# Mutating a helical minibinder against a cyanobacterial low-complexity protein

The starting design is a 75-residue minibinder that lays its second helix across the loops of a low-complexity protein from Cyanophyceae.

Target: MNGDMLLELYAKGERDFSFANLRGVNLSEVNLCGAIFTRADLVGANLTRTNLWGAKLNETDLTGATLWRANLVGATLHRAILNGAILIRANISQVDLQEAFLMRTDLRLADLTGANLTGANLTGSDLRYANLRLADMTGANLQLADFTGASLAETNLLQTNLIGESSQRRH

Starting design: MNIEILGLKDEKDKKKAKEHFKRVKENLSDYSQYTDFYQLVDAIIIDFYQQSYEEGIPLTELDDADKFVREFLNS

Backbone model:
Amino acid sequence: MNGDMLLELYAKGERDFSFANLRGVNLSEVNLCGAIFTRADLVGANLTRTNLWGAKLNETDLTGATLWRANLVGATLHRAILNGAILIRANISQVDLQEAFLMRTDLRLADLTGANLTGANLTGSDLRYANLRLADMTGANLQLADFTGASLAETNLLQTNLIGESSQRRH
Amino acid sequence: MNIEILGLKDEKDKKKAKEHFKRVKENLSDYSQYTDFYQLVDAIIIDFYQQSYEEGIPLTELDDADKFVREFLNS
Repeated sequence: MNGDMLLELYAKGERDFSFANLRGVNLSEVNLCGAIFTRADLVGANLTRTNLWGAKLNETDLTGATLWRANLVGATLHRAILNGAILIRANISQVDLQEAFLMRTDLRLADLTGANLTGANLTGSDLRYANLRLADMTGANLQLADFTGASLAETNLLQTNLIGESSQRRH
Repeated sequence: MNIEILGLKDEKDKKKAKEHFKRVKENLSDYSQYTDFYQLVDAIIIDFYQQSYEEGIPLTELDDADKFVREFLNS
């Protein structure tokens, strides 16, 4: 499925794109609020400034996707794969990222206020200047993550490894 | 440029910020890879936050980074 076909279907009222092959598609700057991408392939997709408000992205493969300034408010991304994705200044406030894979993800300036990151893998992620206030990171893997300048007020960091490879705990 | 948008209160911090943005303006070719205006804005703000962190300037939230950078580039 290409981007033009998806947008035509969306304009006709279709919302369910589960399992769709959307690898490398350009969906930048479009409105896809409420779209369902459960288990879709969005590897390398361009979702820059895309409105994904209330989208269902559970178990979606977003490896290497660009979500620069995307609006994900109200979305679910339970077990989504975001490894190597770019989410600079994305709005991910109060989003469900439980058990998501965020290895080497670029989250600089992202709004993660109140996000559920429980059990997420954030290994090597770039969280510089991100807003993590009220986020729940219980059990998240934070090895090698960079929190320089991040806002961590009331962030739940229980059962995490906040220190990189130099920490005394490995596993 | 309108430094007040940065929300800094200490005059020494304001002076450091002005010097930083003067250097950015003198070296805009360092940002030539950012052809999208919003990516350019975020790159400039990230570099300012990195410099601020290194120099002990408070990191403040910008209410309208796009407006600030647009005015900065036109100054």

Every structure here is predicted, and every outcome is inferred from those models rather than measured.

The target's surface is rich in arginine. Binder Asp36 pairs with target Arg49, binder Asp42 with Arg69 and Arg89, and binder Asp66, from the third helix, with Arg69. Further along the second helix, Ile45, Ile46 and Tyr49 gather around target Leu109, while Tyr49 and Gln50 reach target Tyr129. Each candidate is compared with the parent sequence, the best design so far, and all mutations are in the binder.

## 1. D36W

D36W is predicted to destabilize the complex severely. The loop aspartate forms a salt bridge with target Arg49 but also lies near the target's like-charged Glu29. With tryptophan, the binder cannot be placed reliably, suggesting that the lost pairing or added bulk outweighs any relief from repulsion.

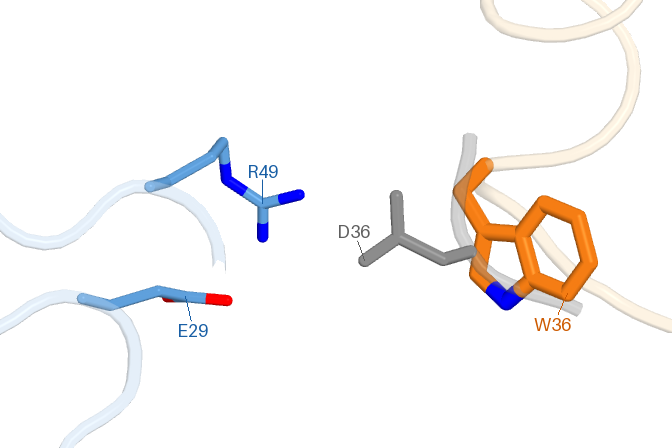
D36W overlaid on the parent's pose near target Glu29 and Arg49, with the old side chain gray, the new one orange and target residues blue. Dashes in these pictures mark polar contacts in a single prediction; the text counts only contacts that most of the models share.

## 2. D36I and Y53Q

Together, D36I and Y53Q score far below the parent sequence. Isoleucine cannot pair with target Arg49, and glutamine replaces a ring that rests against target Thr148 and Gly149. No dependable arrangement emerges, and either mutation could be responsible.

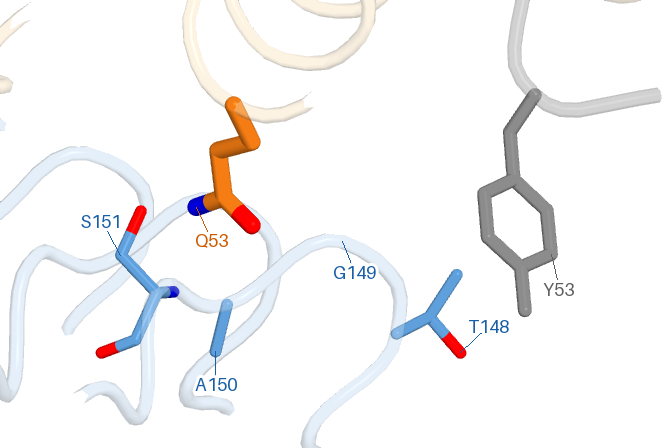
Y53Q overlaid on the parent's pose beside target Thr148, Gly149, Ala150 and Ser151.

## 3. I46R

The I46R candidate falls far below the parent sequence. Isoleucine lies against target Arg108 and Leu109, whereas the arginine variant finds no convincing seat. A positive charge is probably unwelcome between another arginine and a leucine.

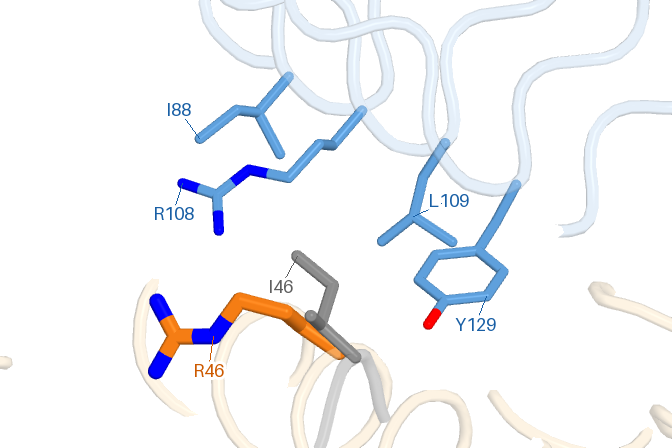
I46R with target Ile88, Arg108, Leu109 and Tyr129.

## 4. D42Q

A large destabilization is predicted for D42Q. Binder Asp42 sits at the heart of the site, hydrogen-bonding to target Trp68 and bridging target Arg69 and Arg89. Glutamine is longer and neutral, so the variant's uncertain placement plausibly reflects the loss of those salt bridges.

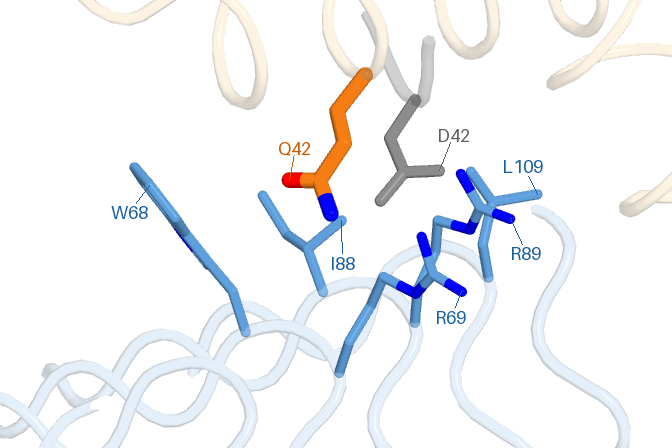
D42Q among target Trp68, Arg69, Ile88, Arg89 and Leu109.

## 5. D42E and Y49I

Combining D42E with Y49I puts the candidate far below the parent sequence. Glutamate keeps the charge but carries it further out, while isoleucine removes a ring lying against target Leu109 and Tyr129. The binding mode is unresolved, and the pair cannot tell us whether glutamate alone would be tolerated.

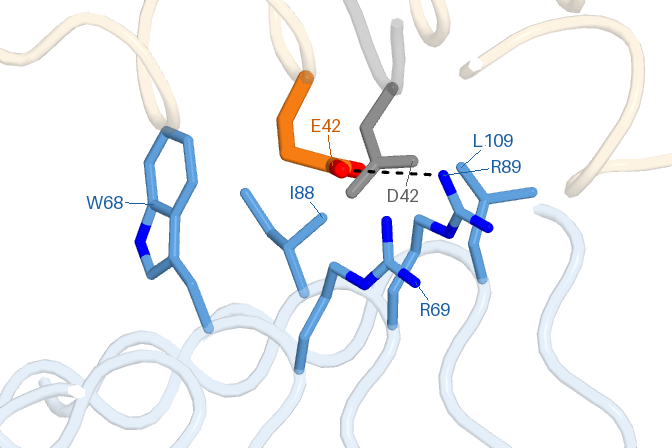
D42E with target Trp68, Arg69, Ile88, Arg89 and Leu109.

## 6. Q39K and I46F

Q39K with I46F is predicted to stabilize the complex. Lysine leans on target Trp68 as glutamine does. Phenylalanine keeps target Arg108 and trades Leu109 for Arg128 and Tyr129, whose flat side-chain groups can suit an aromatic ring.

Elsewhere, binder Tyr53 gains target Tyr129, binder Leu62 meets target Arg89, and binder Asp66 adds a salt bridge to that arginine. In exchange, binder Asp42 loses touch with target Ile88 and Leu109, and binder Gln50 gives up a hydrogen bond to target Tyr129. Neither mutation can be credited alone, and both pass into the new parent sequence.

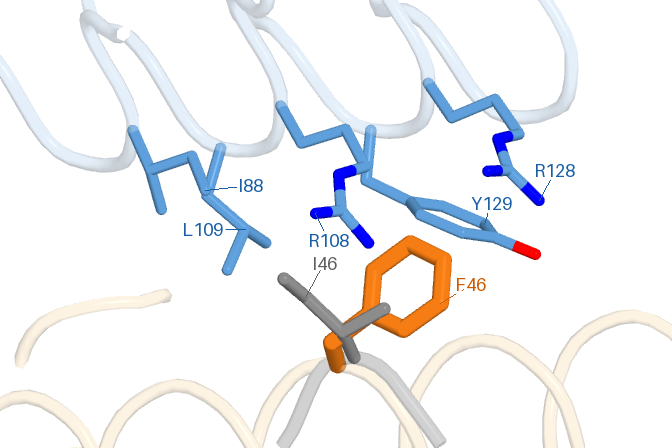
I46F with target Ile88, Arg108, Leu109, Arg128 and Tyr129.

## 7. Y49F and Q50T

With Y49F and Q50T, the design scores far below the parent sequence. Phenylalanine still meets target Leu109 and Tyr129, and threonine contacts Tyr129, which glutamine only grazes. The binder shifts, however: its Ile45 leaves target Leu109, and its Phe46 moves from target Arg128 to Leu109. That displacement may matter, since the local contacts do not explain so large a drop.

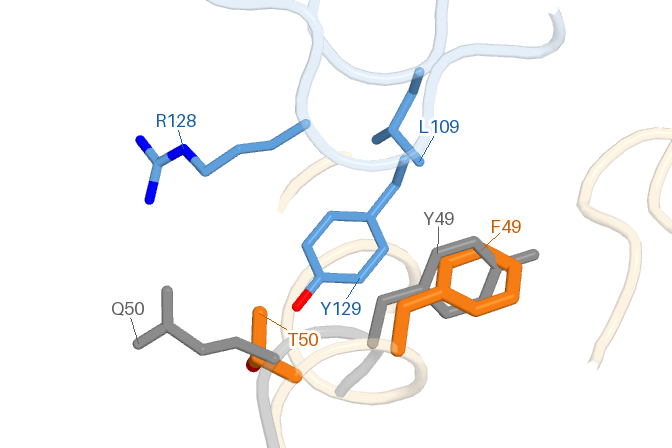
Y49F and Q50T beside target Leu109, Arg128 and Tyr129.

## 8. Y53M and L62Y

Y53M and L62Y are predicted to destabilize the complex greatly. In the parent, Tyr53 covers target Tyr129, Thr148 and Gly149, and Leu62 touches target Arg89 from the third helix. Losing one ring or crowding in another could be costly, but the model is too uncertain to say which.

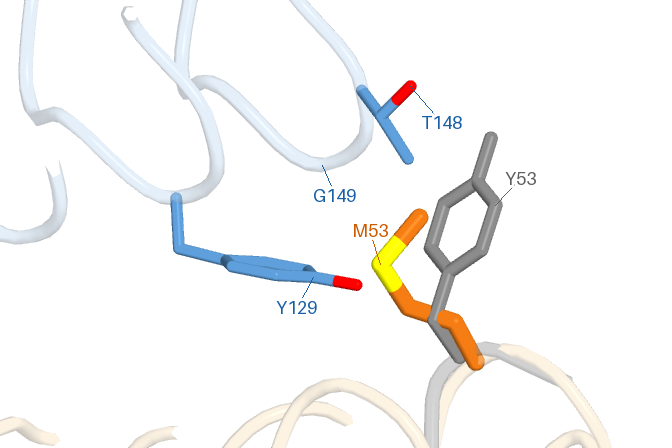
Y53M overlaid on the parent's pose near target Tyr129, Thr148 and Gly149.

## 9. F46V and D66P

The pairing of F46V and D66P lands far below the parent sequence. Valine probably lacks the reach to target Arg128 and Tyr129. Proline removes the charge that engages target Arg69 and Arg89 and may distort the third helix. Either could leave the binder without a clear position, as happens here.

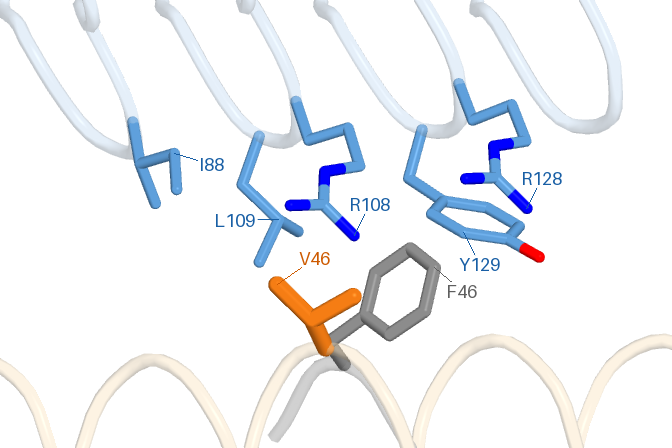
F46V with target Ile88, Arg108, Leu109, Arg128 and Tyr129.

## 10. D42K

For D42K, the prediction is a strongly destabilized complex. A positive side chain replaces the carboxylate between target Arg69 and Arg89, and no trustworthy interface results. Repulsion is likely, although the similar outcome with neutral glutamine suggests that losing aspartate is damaging enough.

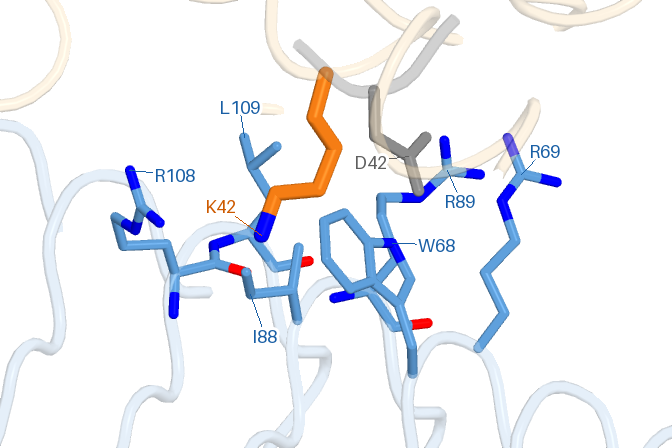
D42K overlaid on the parent's pose among target Trp68, Arg69, Ile88, Arg89, Arg108 and Leu109.

## 11. Q50D

Q50D scores about level with the parent sequence. Glutamine only brushes target Arg128 and Tyr129, while aspartate makes a hydrogen bond to Tyr129. That bond may simply offset the cost of taking water from a carboxylate. The parent keeps Gln50.

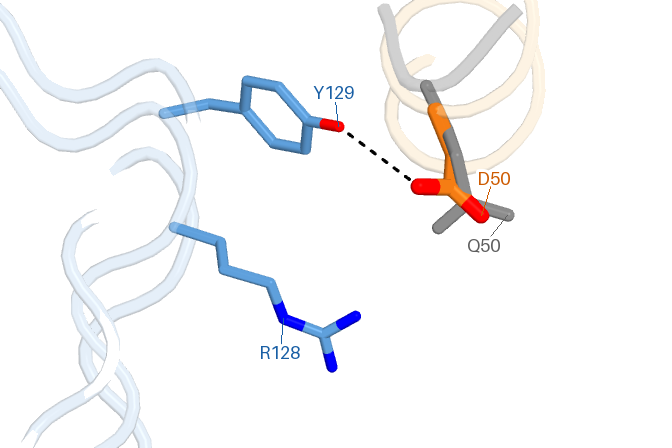
Q50D beside target Arg128 and Tyr129.

## 12. I45Y and Y53V

I45Y plus Y53V comes in far below the parent sequence. Tyrosine may be too large where isoleucine meets target Leu109, and valine too short to replace the ring against target Tyr129, Thr148 and Gly149. With the docking unresolved, both explanations remain tentative.

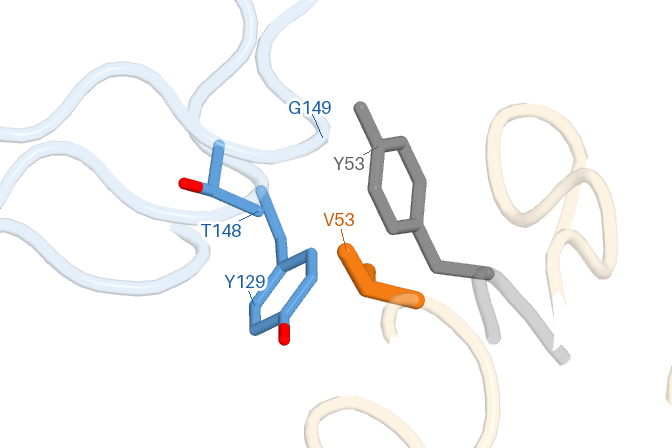
Y53V near target Tyr129, Thr148 and Gly149.

## 13. F46W and Y49S

Introducing F46W and Y49S is predicted to destabilize the complex sharply. These positions lie a helical turn apart, and both contact target Tyr129 in the parent. One ring grows while the other disappears, and the binder has no well-defined placement. Tryptophan's own effect cannot be separated from serine's.

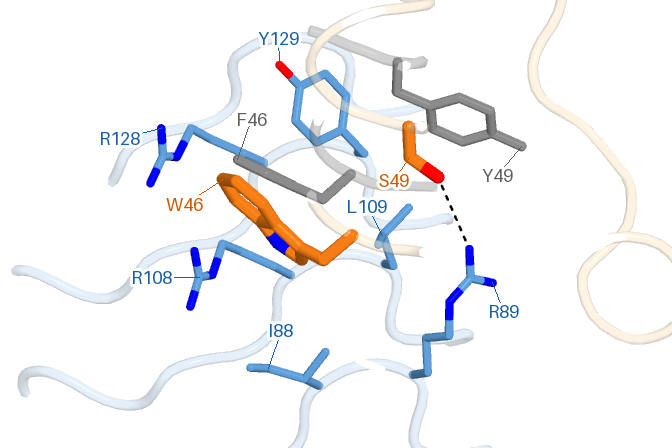
F46W and Y49S with target Ile88, Arg89, Arg108, Leu109, Arg128 and Tyr129.

## 14. F46L

The F46L candidate scores above the parent sequence. Leucine retains target Arg108 and Tyr129, releases Arg128 and recovers Leu109. Binder Lys39 also reaches target Thr48 and binder Gln50 regains a hydrogen bond to target Tyr129, although binder Tyr53 loses target Tyr129 and Gly149.

Leucine seems to combine isoleucine's hydrophobic contact with target Leu109 and phenylalanine's reach to Tyr129. It joins Lys39 in the new parent sequence.

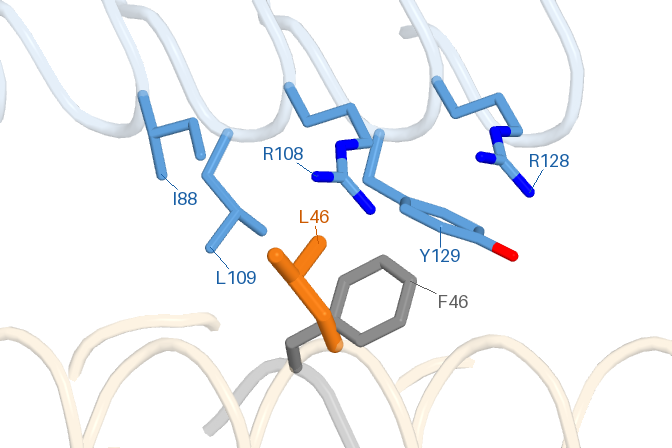
F46L with target Ile88, Arg108, Leu109, Arg128 and Tyr129.

## 15. Y49Q and L62I

Y49Q and L62I take the design far below the parent sequence. Glutamine keeps target Tyr129 but loses Leu109. Binder Leu62 now touches target Arg89 and Leu109 in the parent, whereas isoleucine makes no persistent contact. Both mutations withdraw cover from target Leu109, a plausible shared cause.

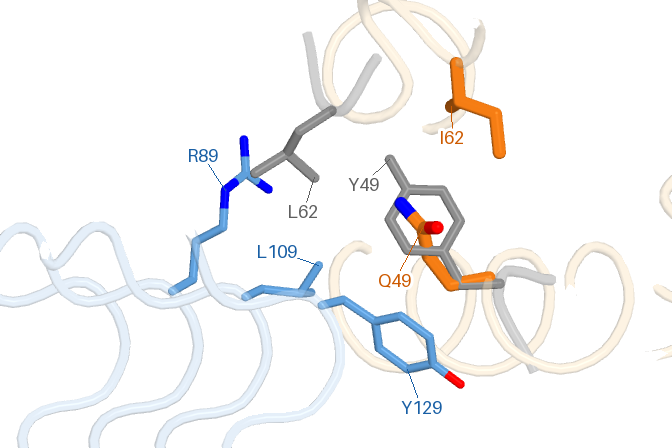
Y49Q and L62I with target Arg89, Leu109 and Tyr129.

## 16. L46E

L46E is predicted to destabilize the complex heavily. Glutamate gains a salt bridge to target Arg108 and keeps Tyr129, but loses Leu109. Further off, contacts reshuffle: binder Asp36 and Tyr38 meet target Trp68, and binder Lys39 leaves target Thr48. Since arginine also fares badly here, position 46 appears to need nonpolar contact more than either charge.

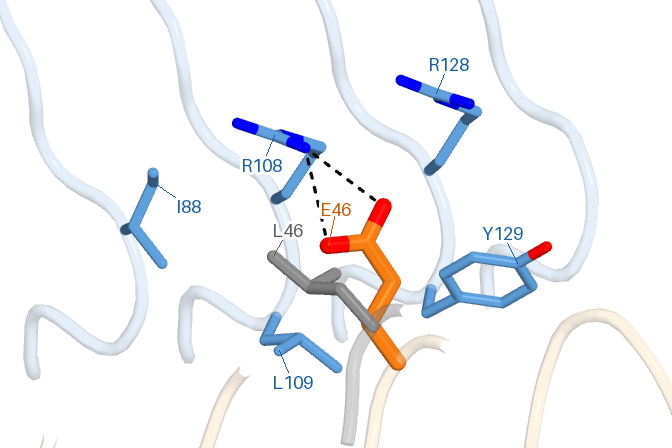
L46E with target Ile88, Arg108, Leu109, Arg128 and Tyr129.

## 17. D42P and L59F

A candidate carrying D42P and L59F scores far below the parent sequence. Proline cannot reproduce aspartate's bonds to target Trp68, Arg69 and Arg89, and may kink the main binding helix. Phenylalanine enlarges a loop residue that touches target Tyr129. No reliable complex emerges, and the separate effects are unknown.

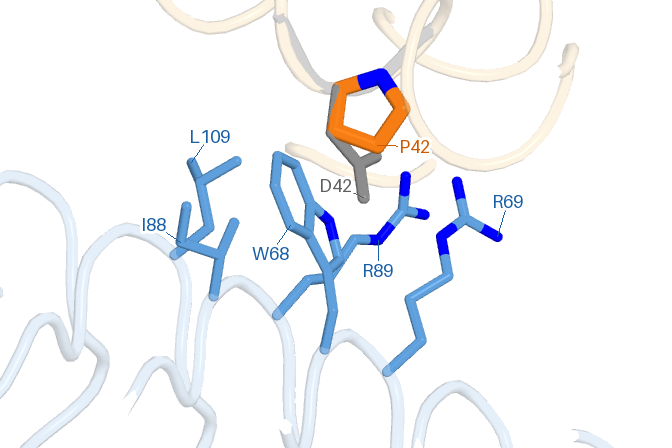
D42P overlaid on the parent's pose among target Trp68, Arg69, Ile88, Arg89 and Leu109.

## The final design and what the target wants

Candidate 14 is the best overall. It differs from the starting design by Q39K and I46L, scores far above it, and has a confidently predicted interface.

Final design: MNIEILGLKDEKDKKKAKEHFKRVKENLSDYSQYTDFYKLVDAIILDFYQQSYEEGIPLTELDDADKFVREFLNS

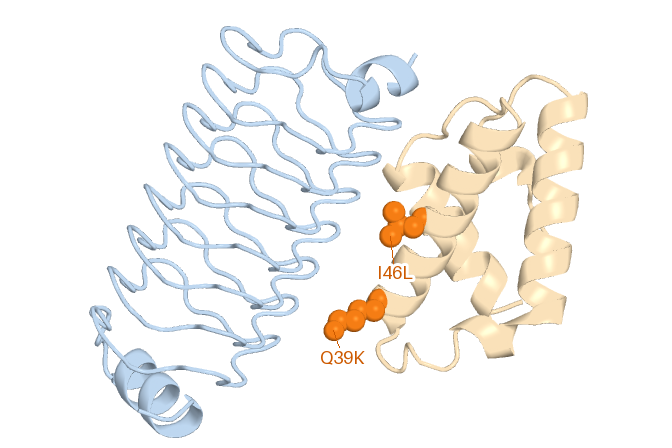
The final complex, with the target pale blue, the binder pale orange and the Q39K and I46L side chains as orange spheres.

The predictions favor acidic residues facing target Arg49, Arg69 and Arg89. The evidence is clearest for binder Asp42, with support for Asp36, while Asp66 is changed only alongside another mutation. Lys39 accompanies an improvement, but its own contribution is untested.

Around target Leu109 and Tyr129, the models favor fitted nonpolar contact. Leucine is preferred to phenylalanine at binder position 46. The binder's Ile45, Tyr49, Leu59 and Leu62, with Tyr53 nearby at target Thr148, look worth keeping, though that rests on paired mutations. Position 50 accepts glutamine or aspartate.

The predictions argue against neutralizing or reversing the charge at position 42, placing either charge at 46, uncovering target Leu109 and, more tentatively, putting proline in the contacting helices. Even on this arginine-rich surface, a new salt bridge need not repay the hydrophobic contact it replaces.